Scientist: A tryptophan beside a pair of cysteines stands out at this site on our target, a thioredoxin domain-containing protein from Sphingomonas.

The target sequence is: MRRYRTLIAGALLLTGAAPAEPARYPPRSILLFVASWCAPCHGELRQLPAIAAGAGAYRVLVVPIDRGRATDAMLRAVPAEQLWRPDMERLTELRGDLLAKTAGLPFSVAIGGDGRACAMHRGGMTAASARAMRVECEG

The starting minibinder, 94 residues long, is: SEEKEELKAFLERMLEELKEKLAGASPEERLKIIREYAEKIQRRFSEYLDKLDPDDAEEKILEFYEDNPNAVMYFDDDDPVYNSELIELLESLE

Predicted complex (target, then binder):
Amino acid sequence: MRRYRTLIAGALLLTGAAPAEPARYPPRSILLFVASWCAPCHGELRQLPAIAAGAGAYRVLVVPIDRGRATDAMLRAVPAEQLWRPDMERLTELRGDLLAKTAGLPFSVAIGGDGRACAMHRGGMTAASARAMRVECEG
Amino acid sequence: SEEKEELKAFLERMLEELKEKLAGASPEERLKIIREYAEKIQRRFSEYLDKLDPDDAEEKILEFYEDNPNAVMYFDDDDPVYNSELIELLESLE
Repeated sequence: MRRYRTLIAGALLLTGAAPAEPARYPPRSILLFVASWCAPCHGELRQLPAIAAGAGAYRVLVVPIDRGRATDAMLRAVPAEQLWRPDMERLTELRGDLLAKTAGLPFSVAIGGDGRACAMHRGGMTAASARAMRVECEG
Repeated sequence: SEEKEELKAFLERMLEELKEKLAGASPEERLKIIREYAEKIQRRFSEYLDKLDPDDAEEKILEFYEDNPNAVMYFDDDDPVYNSELIELLESLE
């Protein structure tokens, strides 16, 4: 994962004395990467309400990495506010960054308050593992 | 089916090519090569599923993986039958 302790991608704003890299990902979220070809991802999404409960104040966002009719069907029950469908440019960035640490799914990344990855989980997410990821990022 | 057999043949070719490329690769190159082949395989799986009834995708991909466990492109810590040779190779790297 590329680190931005010092600036700048895009229109980074230097506000007074606080140079900061832009928030790369939604703060306080758990990104749940999925694909239609990932058999356990289908079961994971059936547990989305429990995963979200375990995540607490962290927002769970389902992020498909493929496209197609099977993808659309898998995502049918995911509430729109929990769905982040990247366009091709954004998916390329994700593959070069967060997804660079895996060749497989299910895979999840927790994003801290600074908009940067603070925890990762290989395998299916559960309420317990979502809580553990949030705690890891908070502590 | 013919689509299933074509997918199986594709995967066999991809795994053979991957092994050949890894044999000549430095440690720094190995992860990049593995990810490139994983992406090729993932795109091919998506194409296969696009030919099916979308409501059957989970069932059909599970059937494929049961018959071809080395083709699995996902982690399953509780069921190693679903781990692919590719995923296991990646997990063995630093």

How do they meet?

Colleague: The structures and binding effects discussed here are all predictions, not experimental results. Target Trp37 lies against binder Gln42, Phe45 and Leu49 from helix 2 and Ile61 from helix 3. Polar contacts surround this patch, and a binder loop reaches target Leu105.

Scientist: What does Ser46→His do in the binder's helix 2?

Colleague: It is predicted to impair binding greatly. Serine hydrogen-bonds to target Asp66, whereas the histidine variant has no reliable placement. The ring may be too bulky there.

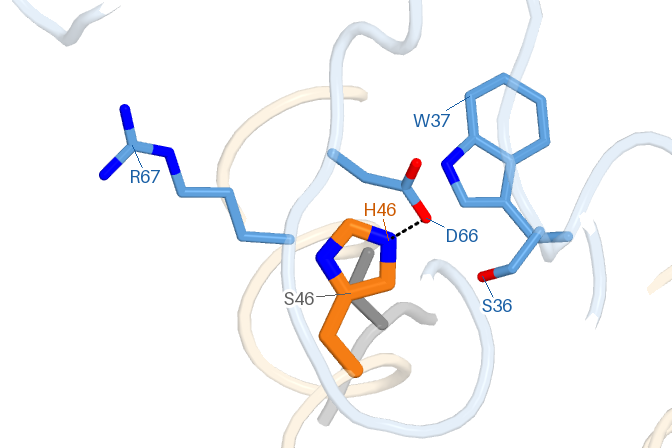
Ser46→His, with the old side chain gray, the new one orange, and target Ser36, Trp37, Asp66 and Arg67 blue. These views use one predicted model apiece and draw its polar contacts as dashes; a bond that most other predictions lack is treated as absent in the text.

Scientist: And Ile61→Thr with Tyr65→His, in helix 3?

Colleague: The pair is expected to reduce affinity. Threonine keeps isoleucine's contacts with target Trp37 and Ala39, but histidine loses tyrosine's hydrogen bond to the Trp37 backbone and its packing against Ala39. Binder Leu62 also leaves Ala39, suggesting a looser fit in this background.

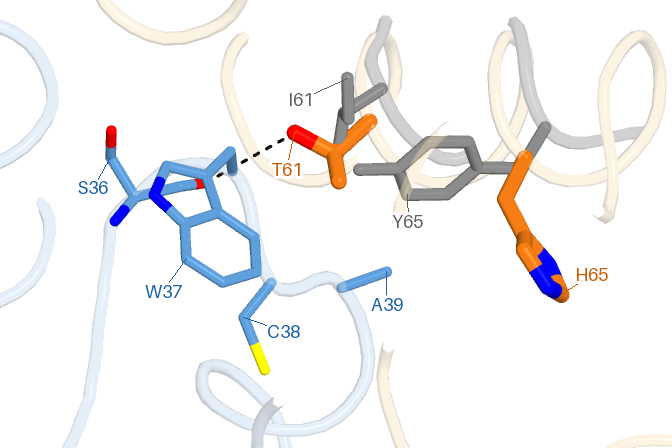
Ile61→Thr and Tyr65→His beside target Trp37 and Ala39.

Scientist: What about Gln42→Leu in helix 2 with Pro54→Asn in helix 3?

Colleague: That is computed to be highly unfavorable. Glutamine rested against target Trp37 and hydrogen-bonded to the Ala103 backbone, while proline met target Arg69. Leucine's side chain cannot make that bond, but without a dependable model I cannot separate the changes.

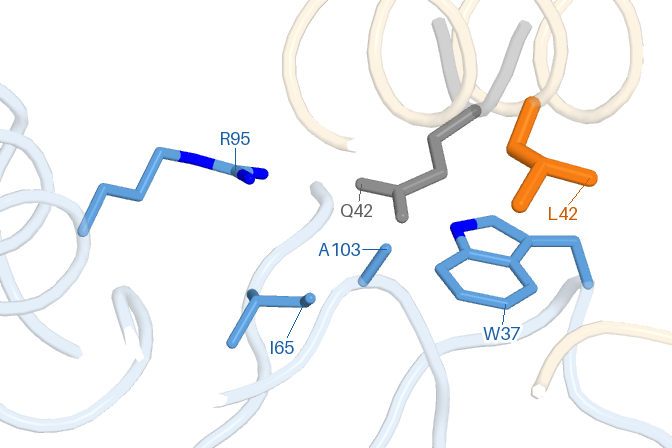
Gln42→Leu laid onto the earlier pose, near target Trp37 and Ala103.

Scientist: Along the same helices, how do Leu49→Ala and Glu58→Gln fare?

Colleague: They are expected to reduce affinity sharply. Leucine covered target Ser36 and Trp37, while glutamate met His42 and formed a salt bridge with Arg46. The new arrangement is uncertain, though lost nonpolar cover for the tryptophan is a plausible cost.

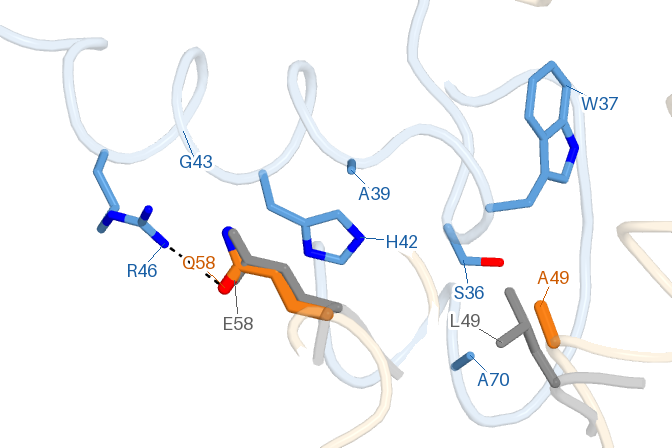
Leu49→Ala and Glu58→Gln with target Ser36, Trp37, His42 and Arg46.

Scientist: And Lys51→Phe, at the end of helix 2?

Colleague: It is predicted to impair binding. Lysine only grazed target Arg69, and phenylalanine finds no lasting partner, so the contacts explain little.

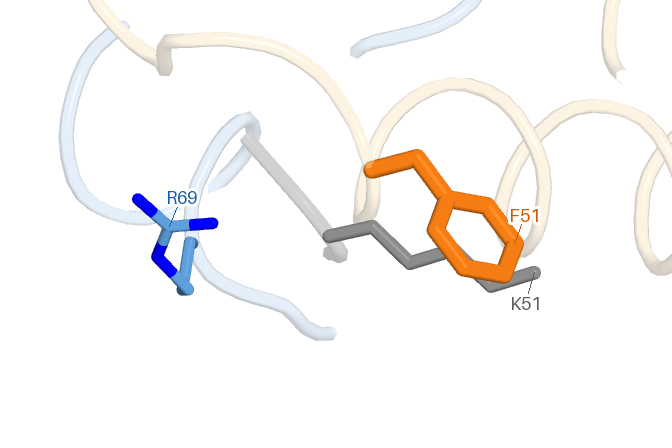
Lys51→Phe near target Arg69.

Scientist: What happens with Leu52→Ala, in the adjoining loop?

Colleague: Predicted binding is essentially unchanged. This position's backbone hydrogen bond to target Arg69 fades to a light touch, and binder Tyr65 loses its packing against target Ala39. Binder Asp50 perhaps compensates by engaging target Gly68 and Ala70. The starting design remains the running best.

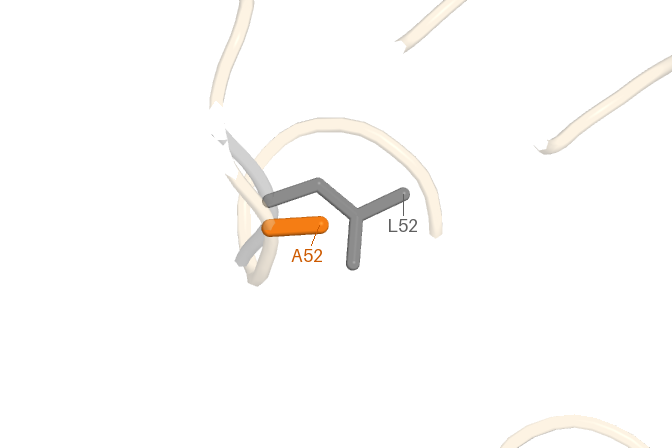
Leu52→Ala, with no target residue close enough to draw.

Scientist: How about Glu58→Ala in helix 3 and Tyr74→Ser in the following loop?

Colleague: Together they are predicted to improve binding, and become the running best. Alanine gives up the salt bridge to target Arg46, and serine trades tyrosine's packing against target Ala39 and Pro40 for a brush with Gly104 and Leu105. Elsewhere, binder Leu31 gains target Lys101, binder Ile61 shifts from Trp37 to His42, and binder Tyr65 loses its hydrogen bond. The smaller side chains may let the binder settle differently, but neither earns the credit alone.

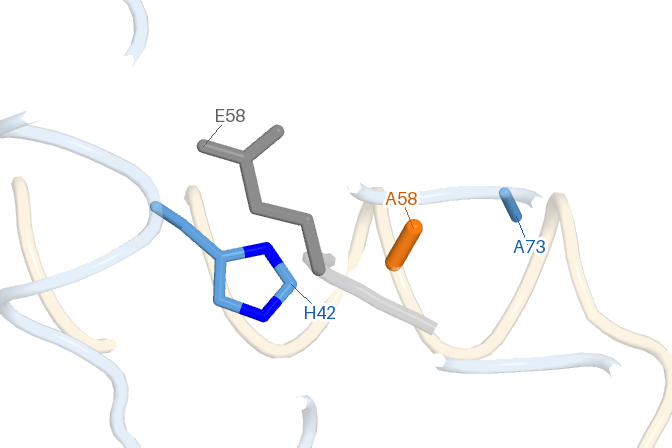
Glu58→Ala near target His42 and Ala73, with the old binder laid onto the new pose.

Scientist: From there, what do Phe64→Leu and Glu66→Met do in helix 3?

Colleague: The computed effect is strongly unfavorable. Phenylalanine skimmed target Ala39, and glutamate paired with target Arg46, but neither replacement holds a contact. Losing that charge pairing may contribute.

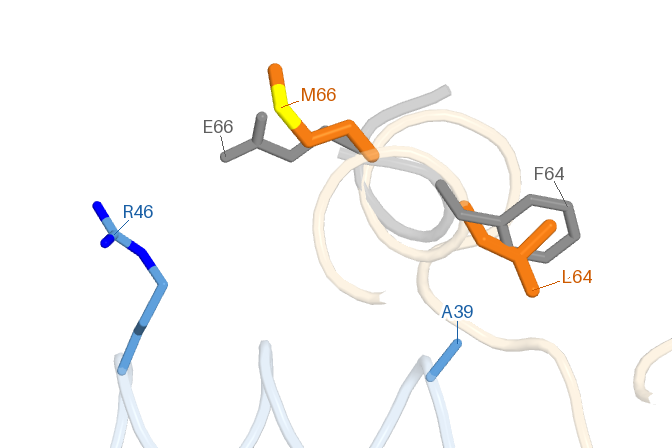
Phe64→Leu and Glu66→Met with target Ala39 and Arg46.

Scientist: And Asp50→Asn, in helix 2?

Colleague: This change is expected to enhance affinity, and it is carried forward. Aspartate already hydrogen-bonded with target Arg69. Asparagine keeps those links, bonds to the backbones of target Arg67 and Ala70, and lies against Gly68. Its amide can donate hydrogen bonds as well as accept them, which probably suits this stretch of backbone better than a carboxylate does.

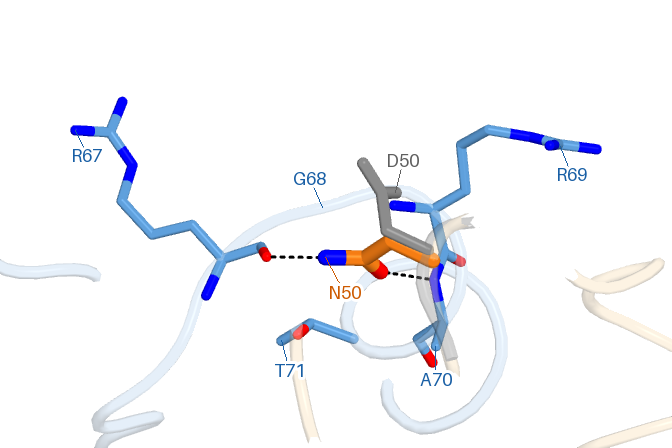
Asp50→Asn beside target Arg67, Gly68, Arg69 and Ala70.

Scientist: What of the trial combining Phe64→Glu, Tyr82→Ser in the loop, and Leu89→Ile in helix 4?

Colleague: It is predicted to impair binding severely. Positions 64 and 82 lose their faint contacts with target Ala39 and Trp37, respectively, and position 89 drifts from Trp37 toward Ala39. The binder's loop gains contacts, but its Ala38 and Gln42 lose their hold on target Ala103. The aromatic rings may have supported the binder's own shape.

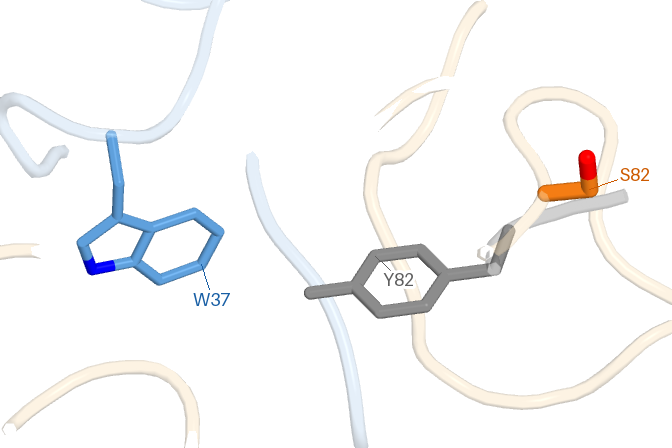
Tyr82→Ser near target Trp37.

Scientist: How does Ile61→Thr fare alongside Glu63→Lys, also in helix 3?

Colleague: That pair is computed to be favorable, and both join the running best. Threonine meets target Ala39 and His42 as isoleucine did, position 63 has no stable target contact either way, and binder Ala58 now nestles against target Ala73. Such small differences hardly explain the gain. Threonine was also in an unfavorable pair earlier, so context seems to matter.

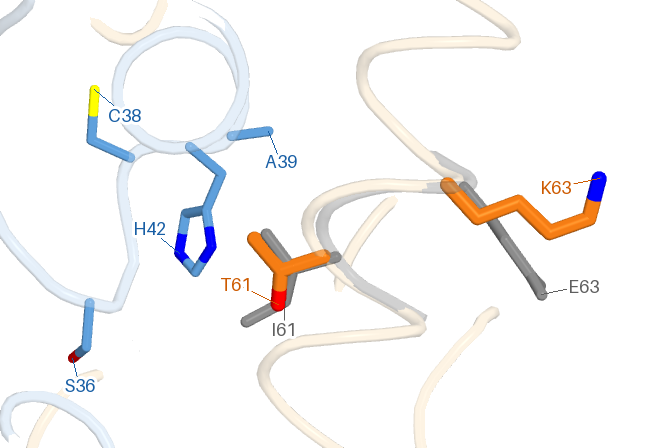
Ile61→Thr and Glu63→Lys with target Ala39 and His42.

Scientist: What about Ile34→Glu in helix 2, with Asp55→Glu and Ala58→Pro in helix 3?

Colleague: Expected affinity is greatly reduced. Previously these positions brushed target Ala103, formed a salt bridge with Arg76 and touched Ala73, respectively. Now no trustworthy complex emerges. Proline could disrupt the helix, although this trial does not isolate it.

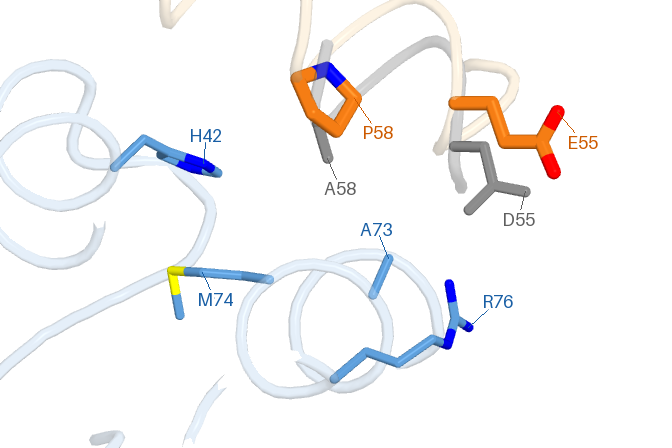
Ala58→Pro and Asp55→Glu near target Ala73 and Arg76.

Scientist: And Ser46→Phe with Leu49→Met, in helix 2?

Colleague: They are computed to be very unfavorable. Methionine keeps target Trp37 but loses Ser36. Phenylalanine gives up the hydrogen bond to target Asp66 and reaches Trp37, Ile65, Leu99 and nearby residues, with the binder sitting differently. As with histidine, a ring at position 46 seems incompatible with the original fit.

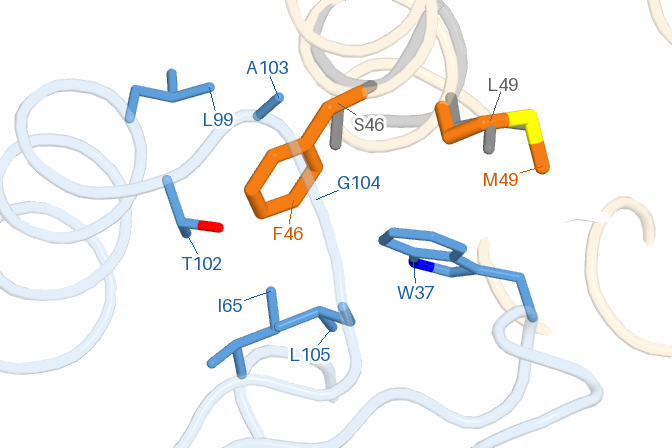
Ser46→Phe and Leu49→Met near target Trp37, Ile65 and Leu99, with the old binder laid onto the new pose.

Scientist: What comes of Gln42→His, Tyr65→Phe and Glu66→Leu, across helices 2 and 3?

Colleague: The combination is predicted to impair binding heavily. Glutamine engaged target Trp37 and Ala103, tyrosine covered Ala39, Pro40 and Gly43, and glutamate by now only skirted Arg46. The new contacts cannot be assigned reliably. Both replacements of binder Gln42 accompany large setbacks, though always with other changes.

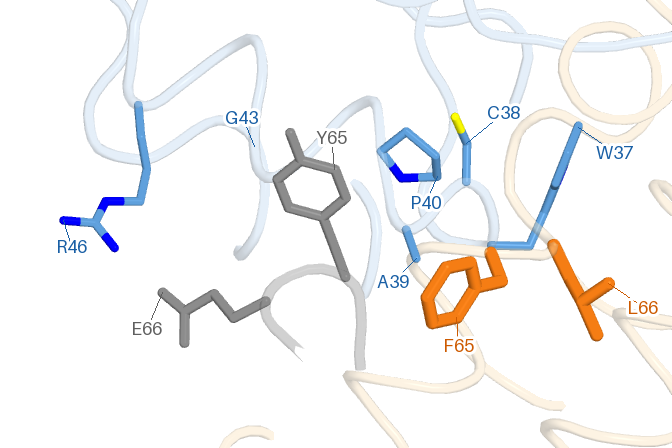
Tyr65→Phe and Glu66→Leu laid onto the earlier pose, near target Ala39, Pro40, Gly43 and Arg46.

Scientist: And Phe45→Leu in helix 2 with Leu89→Glu in helix 4?

Colleague: These are expected to reduce affinity steeply. Phenylalanine pressed against target Trp37, which binder Leu89 just reached, and the variant finds no convincing placement. A smaller side chain and an added charge probably make poorer surroundings for the indole ring.

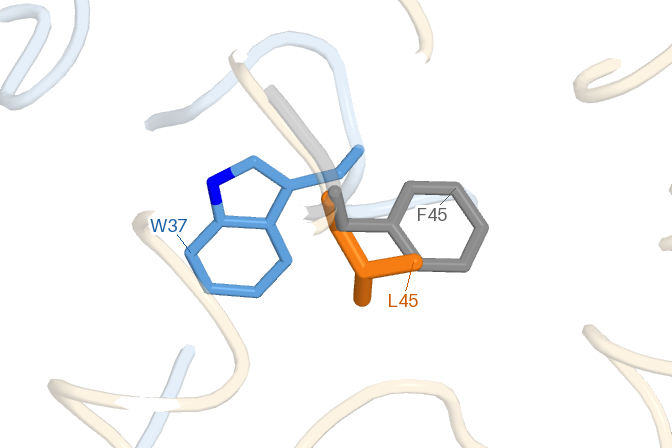
Phe45→Leu beside target Trp37.

Scientist: How about Phe64→Leu and Glu66→Pro in helix 3, plus Leu86→Arg in helix 4?

Colleague: The computed outcome is highly unfavorable. Position 64 still grazes target Ala39, but positions 66 and 86 lose their light contacts with Arg46 and Trp37. Although binder Glu39 gains target Arg95, binder Leu31, Asn50 and Tyr65 all shed contacts. Proline in a helix, or charge near the tryptophan, could spread such disruption.

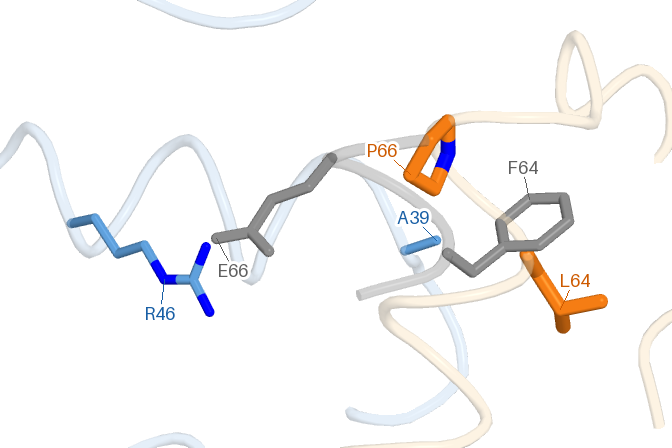
Phe64→Leu and Glu66→Pro with target Ala39 and Arg46.

Scientist: What about Tyr65→His, Val72→Thr in the loop, and Leu86→Phe?

Colleague: They are predicted to improve binding, and all are kept. Phenylalanine turns a glancing contact with target Trp37 into packing, histidine retains Ala39 and Pro40 but not Gly43, and position 72 still has no settled target partner. Binder Phe75 and Asp76 gain hydrogen bonds to target Ala103 and Thr102, respectively, while binder Gln42 loses its bond to Ala103. Added aromatic cover may help, but the credit belongs to the set.

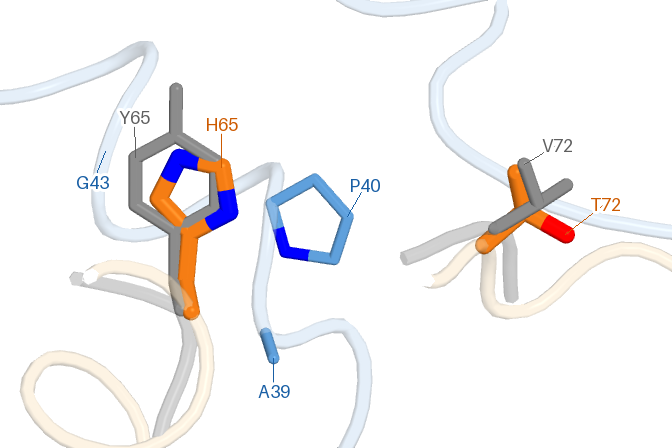
Tyr65→His and Val72→Thr near target Ala39, Pro40 and Gly43.

Scientist: Which design is best overall?

Colleague: That one, with predicted binding far better than the start and a confidently modelled interface. It carries Asp50→Asn, Glu58→Ala, Ile61→Thr, Glu63→Lys, Tyr65→His, Val72→Thr, Tyr74→Ser and Leu86→Phe.

Its sequence is: SEEKEELKAFLERMLEELKEKLAGASPEERLKIIREYAEKIQRRFSEYLNKLDPDDAAEKTLKFHEDNPNATMSFDDDDPVYNSEFIELLESLE

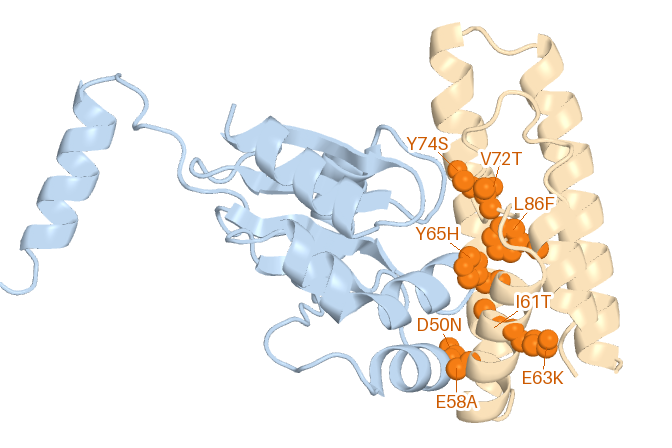
The whole final complex, with the target pale blue, the binder pale orange, and side chains that differ from the start as orange spheres.

Scientist: So what does this target want from a binder?

Colleague: The predictions favor enclosing target Trp37 with binder Gln42 and the nonpolar Phe45, Leu49 and Phe86. Alongside, they favor a small hydrogen-bonding serine at 46 for target Asp66, and an amide at 50 for the backbone around target Arg69, the only gain traced to a single change. Binder Thr61, Phe64 and His65 cover target Ala39. At the edges, binder Arg35 and Phe75 hydrogen-bond to target backbone, while binder Asp55 and Asp76 pair with target Arg76 and Arg122. Small residues at 58 and 74 are favored together.

The predictions disfavor rings at 46 and phenylalanine at 51. With less certainty, because the changes came in groups, they also argue against replacing Gln42 or Phe64, shrinking Phe45 or Leu49, adding charge at 86 or 89, and putting proline at 58 or 66.